Client: My starting design is a nanobody against a cupin domain-containing protein.

Target: MGYSKVNVHDLEPAGPGGVVRFVRRELDLLAFGINWFEIPPNADGHAHNEQDSGQEEVNVIVRGSGTYVIEGEEVPIREGDVFRFDPETTRGPKAGPEGLTMVAVGAPRGSYEPRGPY

Nanobody: QLQLVESGGGLVQAGGSMRLSCAASGSFGFYVDGWHRQAPGKQRELVAAILGGDPRYDDSVKGRFTISRDNTKNTVYLQMNSLKVEDTAVYYCARYVVSAMTDKTYWGQGTQVTVSS

Here is the predicted structure of the unmutated complex.
Amino acid sequence: MGYSKVNVHDLEPAGPGGVVRFVRRELDLLAFGINWFEIPPNADGHAHNEQDSGQEEVNVIVRGSGTYVIEGEEVPIREGDVFRFDPETTRGPKAGPEGLTMVAVGAPRGSYEPRGPY
Amino acid sequence: QLQLVESGGGLVQAGGSMRLSCAASGSFGFYVDGWHRQAPGKQRELVAAILGGDPRYDDSVKGRFTISRDNTKNTVYLQMNSLKVEDTAVYYCARYVVSAMTDKTYWGQGTQVTVSS
């Protein structure tokens, strides 16, 4: 009743290229966005940002490796890395030979107020 | 705002070749680029899509069409070879933008391709 559950592997891949599974939509979340991405081997994700949406975004690297190009700087990607982006920061992932699996979490910057000193 | 502008369409004889271009401008999120087409009275259908260097094609165009991207020009191309009369349609470029909160497709205005026998 007060919860919902989905296994991302039971969701249909969506969008052109089939790279996303829509977790936020499936769980009917209202407080933030979360989606699961499977980027094919060696795929170049192109430079982009979230300026139009205004969202602060976190990417959690679940599996694979690659390189993020962030404002022109190449930053290595390995499993377990967590990236946080301001909305205006330009970034584009390049998946390594095993591909890249990541979770994107986002909400408008300023929509969250931490409780407590930490 | 994201804007997509197609060019390169026109009239071509069956068996001929044509290259379509789609120039993108504006801010955008994580995306996959593609081409769709719509013949008169038919539904719009996906022709090809590309994520980085990983292209995908509808079976009806495999081996004849090639999608590619020039990142320095922020431009996506569709090279169409061995054209058939059934390829006649308005071709639209599309950018599917997805992130934690965004799930949206942006469309160009379309360019007509007419293949004559």
């Amino acid at each position: 009743m007060g919860y919902s559950k989905v296994n991302v592997h039971d969701l249909e891949p969506a969008g052109p290229g089939g790279v996303v599974r829509f977790v936020r939509r499936e769980l009917d979340l209202l407080a933030f966005g979360i989606n699961w991405f499977e980027i094919p081997p060696n795929a170049d994700g192109h430079a982009h940002n979230e300026q139009d949406s205004g969202q602060e975004e976190v990417n959690v690297i679940v599996r694979g490796s690659g390189t993020y190009v962030i404002e022109g700087e190449e930053v290595p990607i390995r499993e377990g890395d967590v990236f946080r982006f301001d909305p205006e920061t330009t970034r584009g992932p390049k998946a390594g030979p095993e591909g890249l699996t990541m979770v994107a979490v986002g909400a408008p910057r300023g929509s969250y107020e931490p409780r407590g000193p930490y | 705002q994201l804007q997509l502008v197609e060019s390169g369409g026109g009239l071509v004889q069956a068996g001929g070749s044509m290259r379509l271009s789609c120039a993108a401008s504006g801010s955008f999120g994580f995306y996959v680029d593609g081409w769709h087409r719509q013949a008169p009275g038919k539904q719009r259908e996906l022709v090809a899509a590309i994520l980085g260097g990983d292209p995908r094609y509808d079976d009806s165009v495999k081996g004849r069409f090639t999608i590619s991207r020039d990142n320095t020009k922020n431009t996506v191309y569709l090279q169409m070879n061995s054209l058939k009369v059934e390829d006649t349609a308005v071709y639209y470029c599309a950018r599917y933008v997805v992130s934690a909160m965004t799930d949206k497709t942006y469309w160009g205005q379309g360019t007509q391709v007419t293949v004559s026998s």

How does it sit?

Consultant: All structures and outcomes here are predictions from a modelled interface, not measurements. Numbering is sequential along each chain, with no antibody scheme.

The binder's CDR3 lies against the target's strands, hydrogen bonding through Ser99 and Ala100 and packing through Val98 and Met101. In CDR1, Phe30 meets a patch around target Phe37. Binder Val32 and Tyr96 both contact the target's Pro16 loop, while CDR2 reaches target Pro40. Each step is compared with the incumbent, the best design so far.

Client: What does Phe30 to Ile do in CDR1?

Consultant: It is predicted to be tolerated, and the incumbent stays. The ring contacts target Phe37, Ile39, Gly45 and Pro93, whereas isoleucine keeps only Phe37. That hydrophobic contact may suffice in this background.

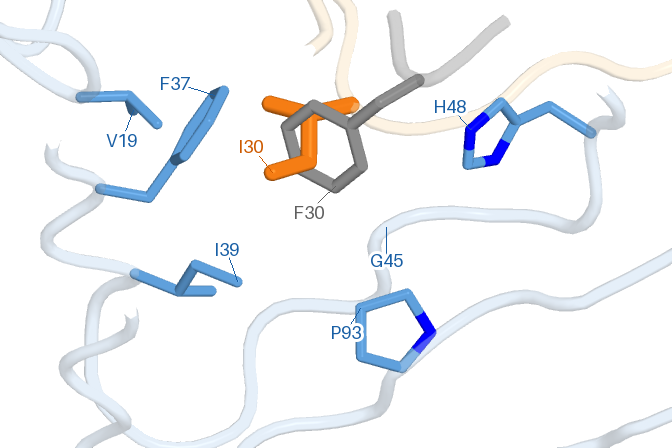
Phe30 to Ile, old side chain gray and new orange, with target residues including Phe37 and Ile39 in blue. The close-ups each come from a single predicted structure, whose polar contacts are dashed; the description keeps to bonds found in a majority of the models.

Client: And Leu51 to Arg, in CDR2?

Consultant: It comes out level, so leucine remains. Packing shifts from target Val19 and Pro40 to Gly17. New contacts elsewhere, including a backbone hydrogen bond from binder Phe28 to target Ala47, may offset the losses.

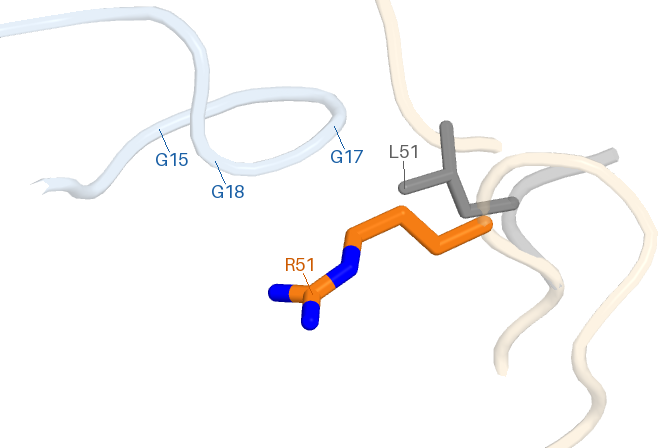
Leu51 to Arg near target Gly15, Gly17 and Gly18, with the old binder overlaid on the new pose.

Client: What about Met101 to Val in CDR3?

Consultant: That is predicted to weaken binding. Methionine reaches target Gln55, Gly106, Ala107 and Pro108, a span probably beyond a short, branched valine. The variant has no reliable placement to confirm this.

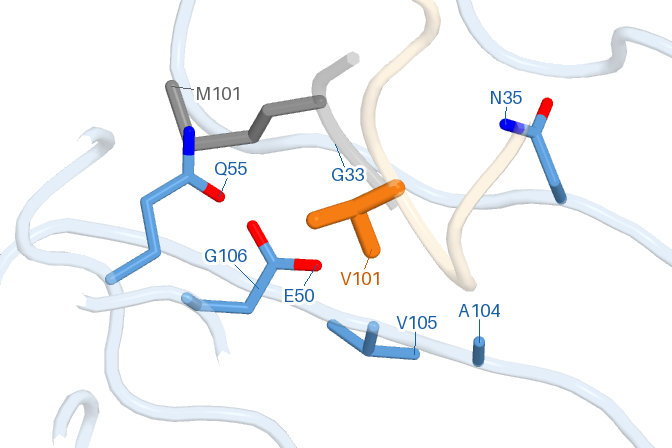
Met101 to Val, with target Gln55, Val105 and Gly106.

Client: How does Arg56 to His fare in CDR2?

Consultant: The prediction is essentially unchanged, and arginine stays. It only grazes target Gly17 and Pro40, so histidine's lack of a lasting contact seems to cost little.

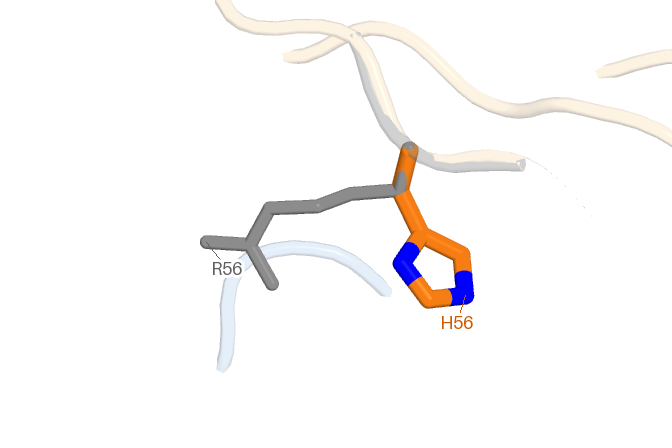
Arg56 to His, with the old binder overlaid on the new pose and no target residue close enough to draw.

Client: Ser99 to Ile, in CDR3?

Consultant: It underperforms in silico. Serine hydrogen bonds to target Glu50 and Gln55, and through its backbone to Asn35. Isoleucine has no hydroxyl for these polar partners, a plausible cause, though the variant's pose is uncertain.

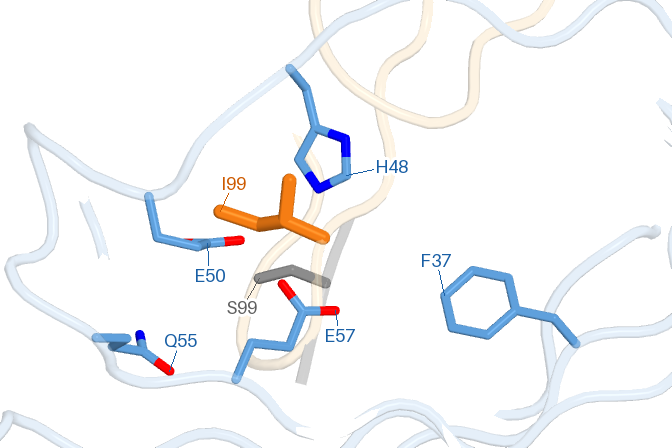
Ser99 to Ile among target Glu50, Gln55 and Glu57.

Client: What happens with Gly53 to Asn in CDR2?

Consultant: It comes out ahead in the prediction and becomes the incumbent. Neither residue holds a steady target contact here, and binder Ser99 loses its bond to target Glu50, so the contacts don't explain the gain.

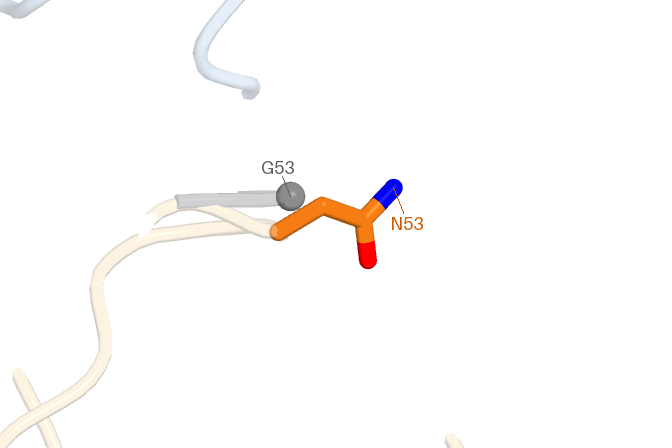
Gly53 to Asn, with no target residue near enough to show.

Client: And Tyr96 to Phe in CDR3?

Consultant: This mutation is predicted to strengthen binding and is carried forward. In the incumbent, tyrosine contacts only target Pro16; phenylalanine adds Gly15, Val20 and Phe22. Shedding the hydroxyl probably lets the ring settle into this nonpolar patch.

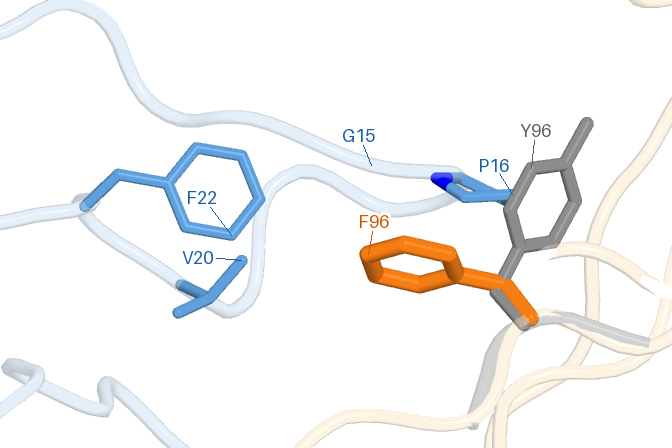
Tyr96 to Phe beside target Gly15, Pro16, Val20 and Phe22.

Client: What of Phe30 to Ser?

Consultant: It is far less likely to bind, by the model. The ring now rests against target Phe37 and His48, while serine merely brushes His48 and is presumably too small and polar to replace it. A hydrogen bond that the incumbent makes between binder Asn53 and target Asp44 also disappears.

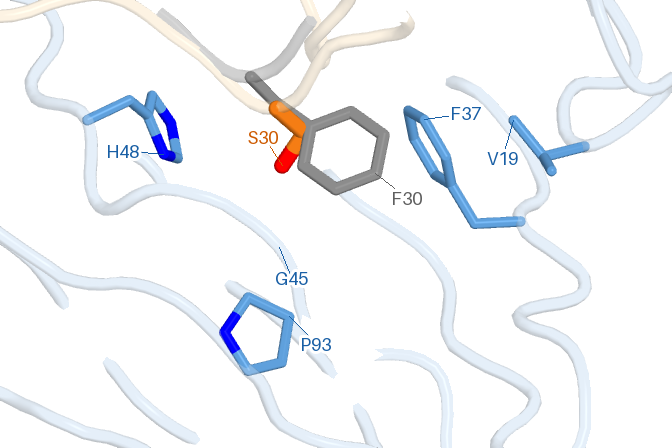
Phe30 to Ser, with target Phe37, His48 and Pro93.

Client: And Phe30 to Leu?

Consultant: Leucine comes out behind in the prediction. It keeps target Phe37 but trades His48 for Gly45, and the binder's Asn53 bond is again lost. Since isoleucine is tolerated in the starting design, the ring's value may depend on side-chain shape or the surrounding mutations.

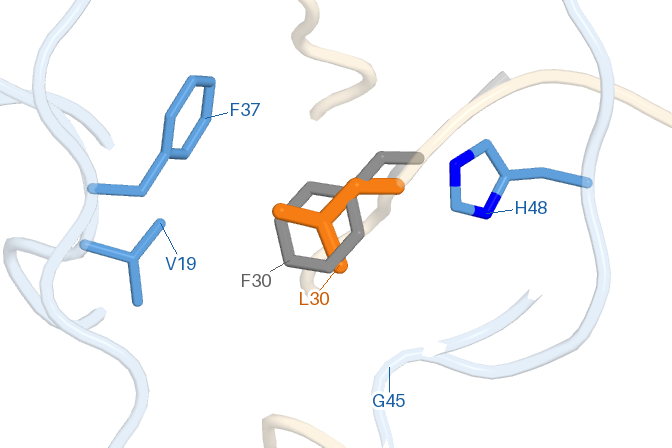
Phe30 to Leu near target Phe37, Gly45 and His48.

Client: How about Val32 to Asn in CDR1?

Consultant: It is predicted to be severely damaging. Valine sits against target Pro16, whose hydrocarbon ring offers an amide no hydrogen-bonding partner. That mismatch is an inference, as the variant cannot be placed with confidence.

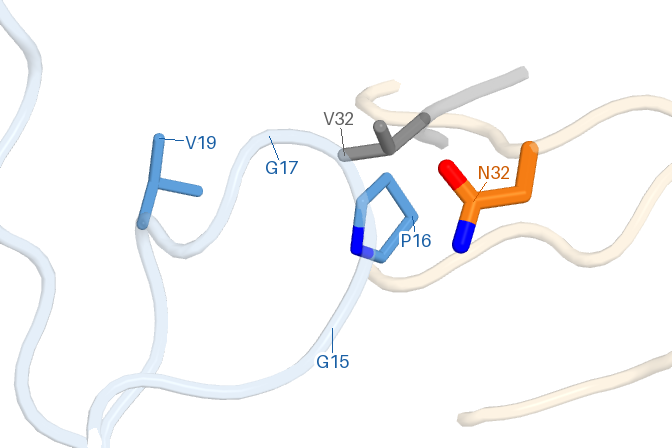
Val32 to Asn beside target Pro16 and Val19.

Client: Phe96 to Ile?

Consultant: It underperforms badly in silico, with no dependable pose. Phenylalanine covers target Gly15, Pro16, Val20 and Phe22, which suggests that this patch needs a broad, flat ring as well as hydrophobicity.

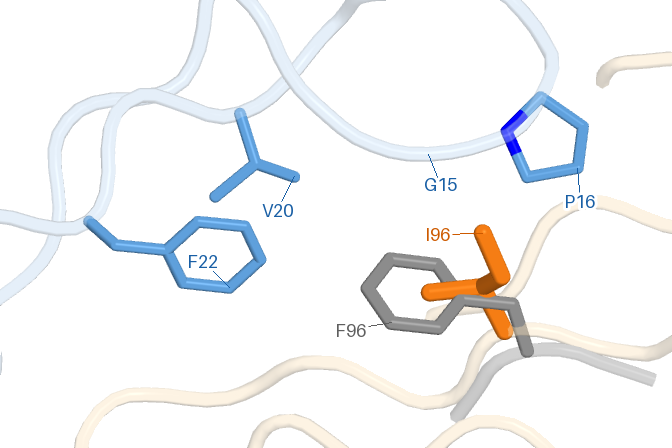
Phe96 to Ile, with target Pro16, Val20 and Phe22.

Client: What does Phe28 to Ser do in CDR1?

Consultant: It is predicted to be advantageous and joins the incumbent. Phenylalanine lies against target Asp52, whereas serine lightly touches His48 and Asn49. A small polar group may be a better neighbour for that carboxylate than a greasy ring.

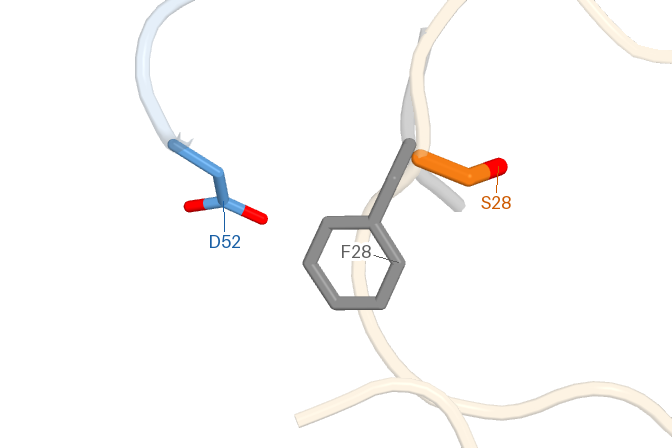
Phe28 to Ser near target Asp52.

Client: And Arg56 to Ser?

Consultant: The model finds little difference, so arginine is retained. Its glancing contacts with target Gly17 and Pro40 shrink to a touch on Gly17, consistent with a peripheral position.

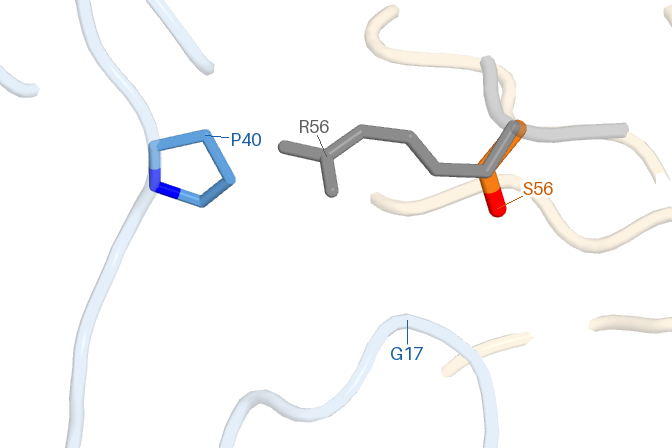
Arg56 to Ser, with target Gly17 and Pro40.

Client: What about Asp54 to Ala in CDR2?

Consultant: Alanine outperforms in silico and is kept. It holds target Pro40 and adds Ala43. Binder Leu51 also gains target Ile39, and binder Arg56 hydrogen bonds to the backbone of target Gly17. Removing a charge beside nonpolar residues may let the loop sit closer.

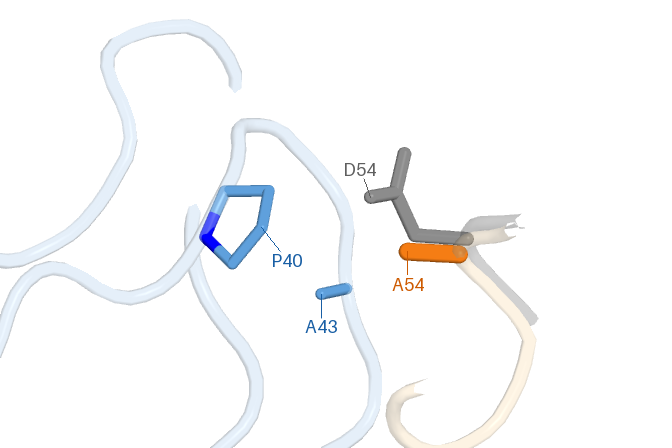
Asp54 to Ala beside target Pro40 and Ala43.

Client: How does Ser99 to Met fare?

Consultant: It is predicted to weaken binding greatly. The backbone bond to target Asn35 survives, but the Gln55 hydrogen bond gives way to packing against Glu50 and Ser53. Binder Ala100 loses its bond to target Glu57, and binder Ser28 loses those it now makes to target Asn49 and Asp52. As with isoleucine, nonpolar bulk seems ill suited here.

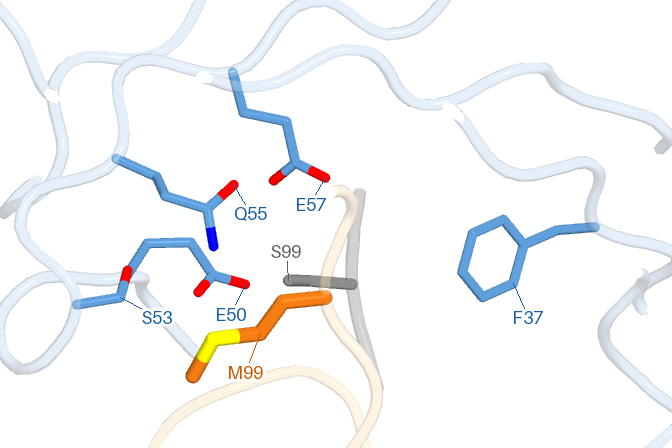
Ser99 to Met among target Glu50, Ser53, Gln55 and Glu57.

Client: And Phe96 to Tyr?

Consultant: The reversal falls behind in the prediction. The ring keeps target Pro16 but gives up Gly15, Val20 and Phe22, again suggesting that the hydroxyl hinders its fit.

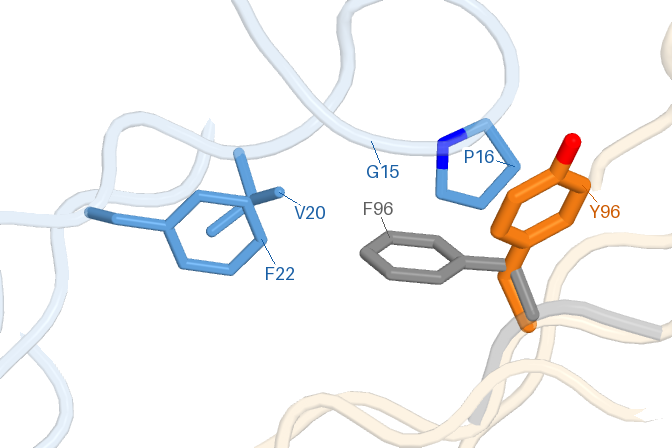
Phe96 to Tyr near target Gly15, Pro16, Val20 and Phe22.

Client: What about Phe30 to Tyr?

Consultant: Tyrosine is less likely to bind, by the model. It retains target Phe37 and His48 and adds His46 and Pro93, but both it and binder Leu51 lose target Ile39. Accommodating the hydroxyl may shift the ring away from that hydrophobic partner.

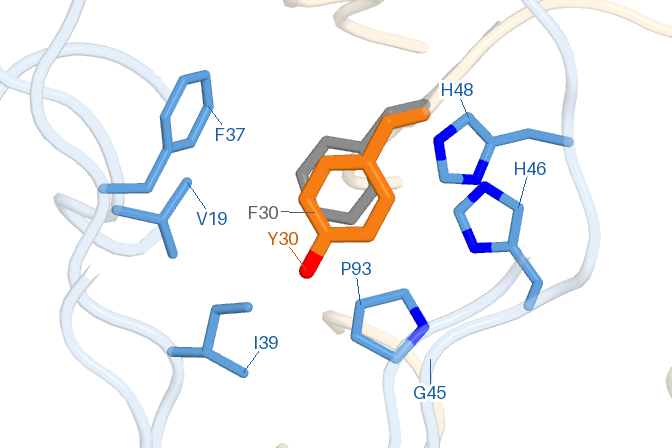
Phe30 to Tyr, with target Phe37, Ile39, His46 and His48.

Client: And Asn53 to Val?

Consultant: That mutation is predicted to be damaging. Asparagine hydrogen bonds to the backbone of target Asp44, which valine's side chain cannot do; it only skims target Asn42. Binder Ser28 and Arg56 also lose bonds to the target backbone, so the amide may help steady the wider interface.

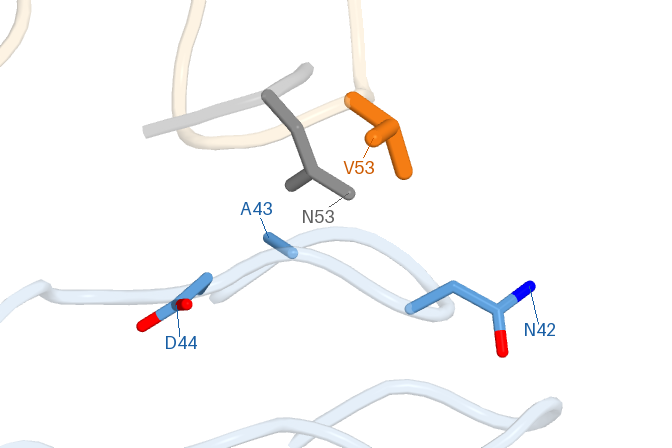
Asn53 to Val beside target Asn42, Ala43 and Asp44.

Client: Which design ranks highest overall?

Consultant: The one combining Phe28 to Ser, Gly53 to Asn, Asp54 to Ala and Tyr96 to Phe. It comes out far ahead of the start in the prediction, with a confidently modelled interface.

Its sequence: QLQLVESGGGLVQAGGSMRLSCAASGSSGFYVDGWHRQAPGKQRELVAAILGNAPRYDDSVKGRFTISRDNTKNTVYLQMNSLKVEDTAVYYCARFVVSAMTDKTYWGQGTQVTVSS

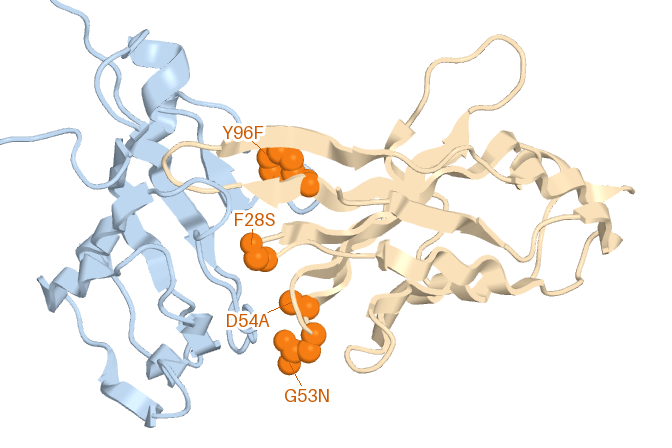
The whole complex, target pale blue and binder pale orange, with the binder's changed Ser28, Asn53, Ala54 and Phe96 side chains as orange spheres.

Client: So what does this target want from a binder?

Consultant: The predictions favor nonpolar packing around a small polar anchor. The target's Pro16 region suits binder Val32 and Phe96; avoid asparagine at 32, and tyrosine or isoleucine at 96. Target Phe37 suits binder Phe30. Isoleucine is tolerated there in the starting design, but leucine, tyrosine and especially serine fall behind in later backgrounds.

Along the target's strands, they favor binder Ser99, small and able to hydrogen bond, over bulky nonpolar replacements, and the long Met101 over valine. Around these core positions, the binder does best with small, polar Ser28 near target Asp52, the Asn53 amide by target Asp44, and small, uncharged Ala54 against target Pro40. Binder positions 51 and 56 appear more forgiving, at least for the substitutions examined.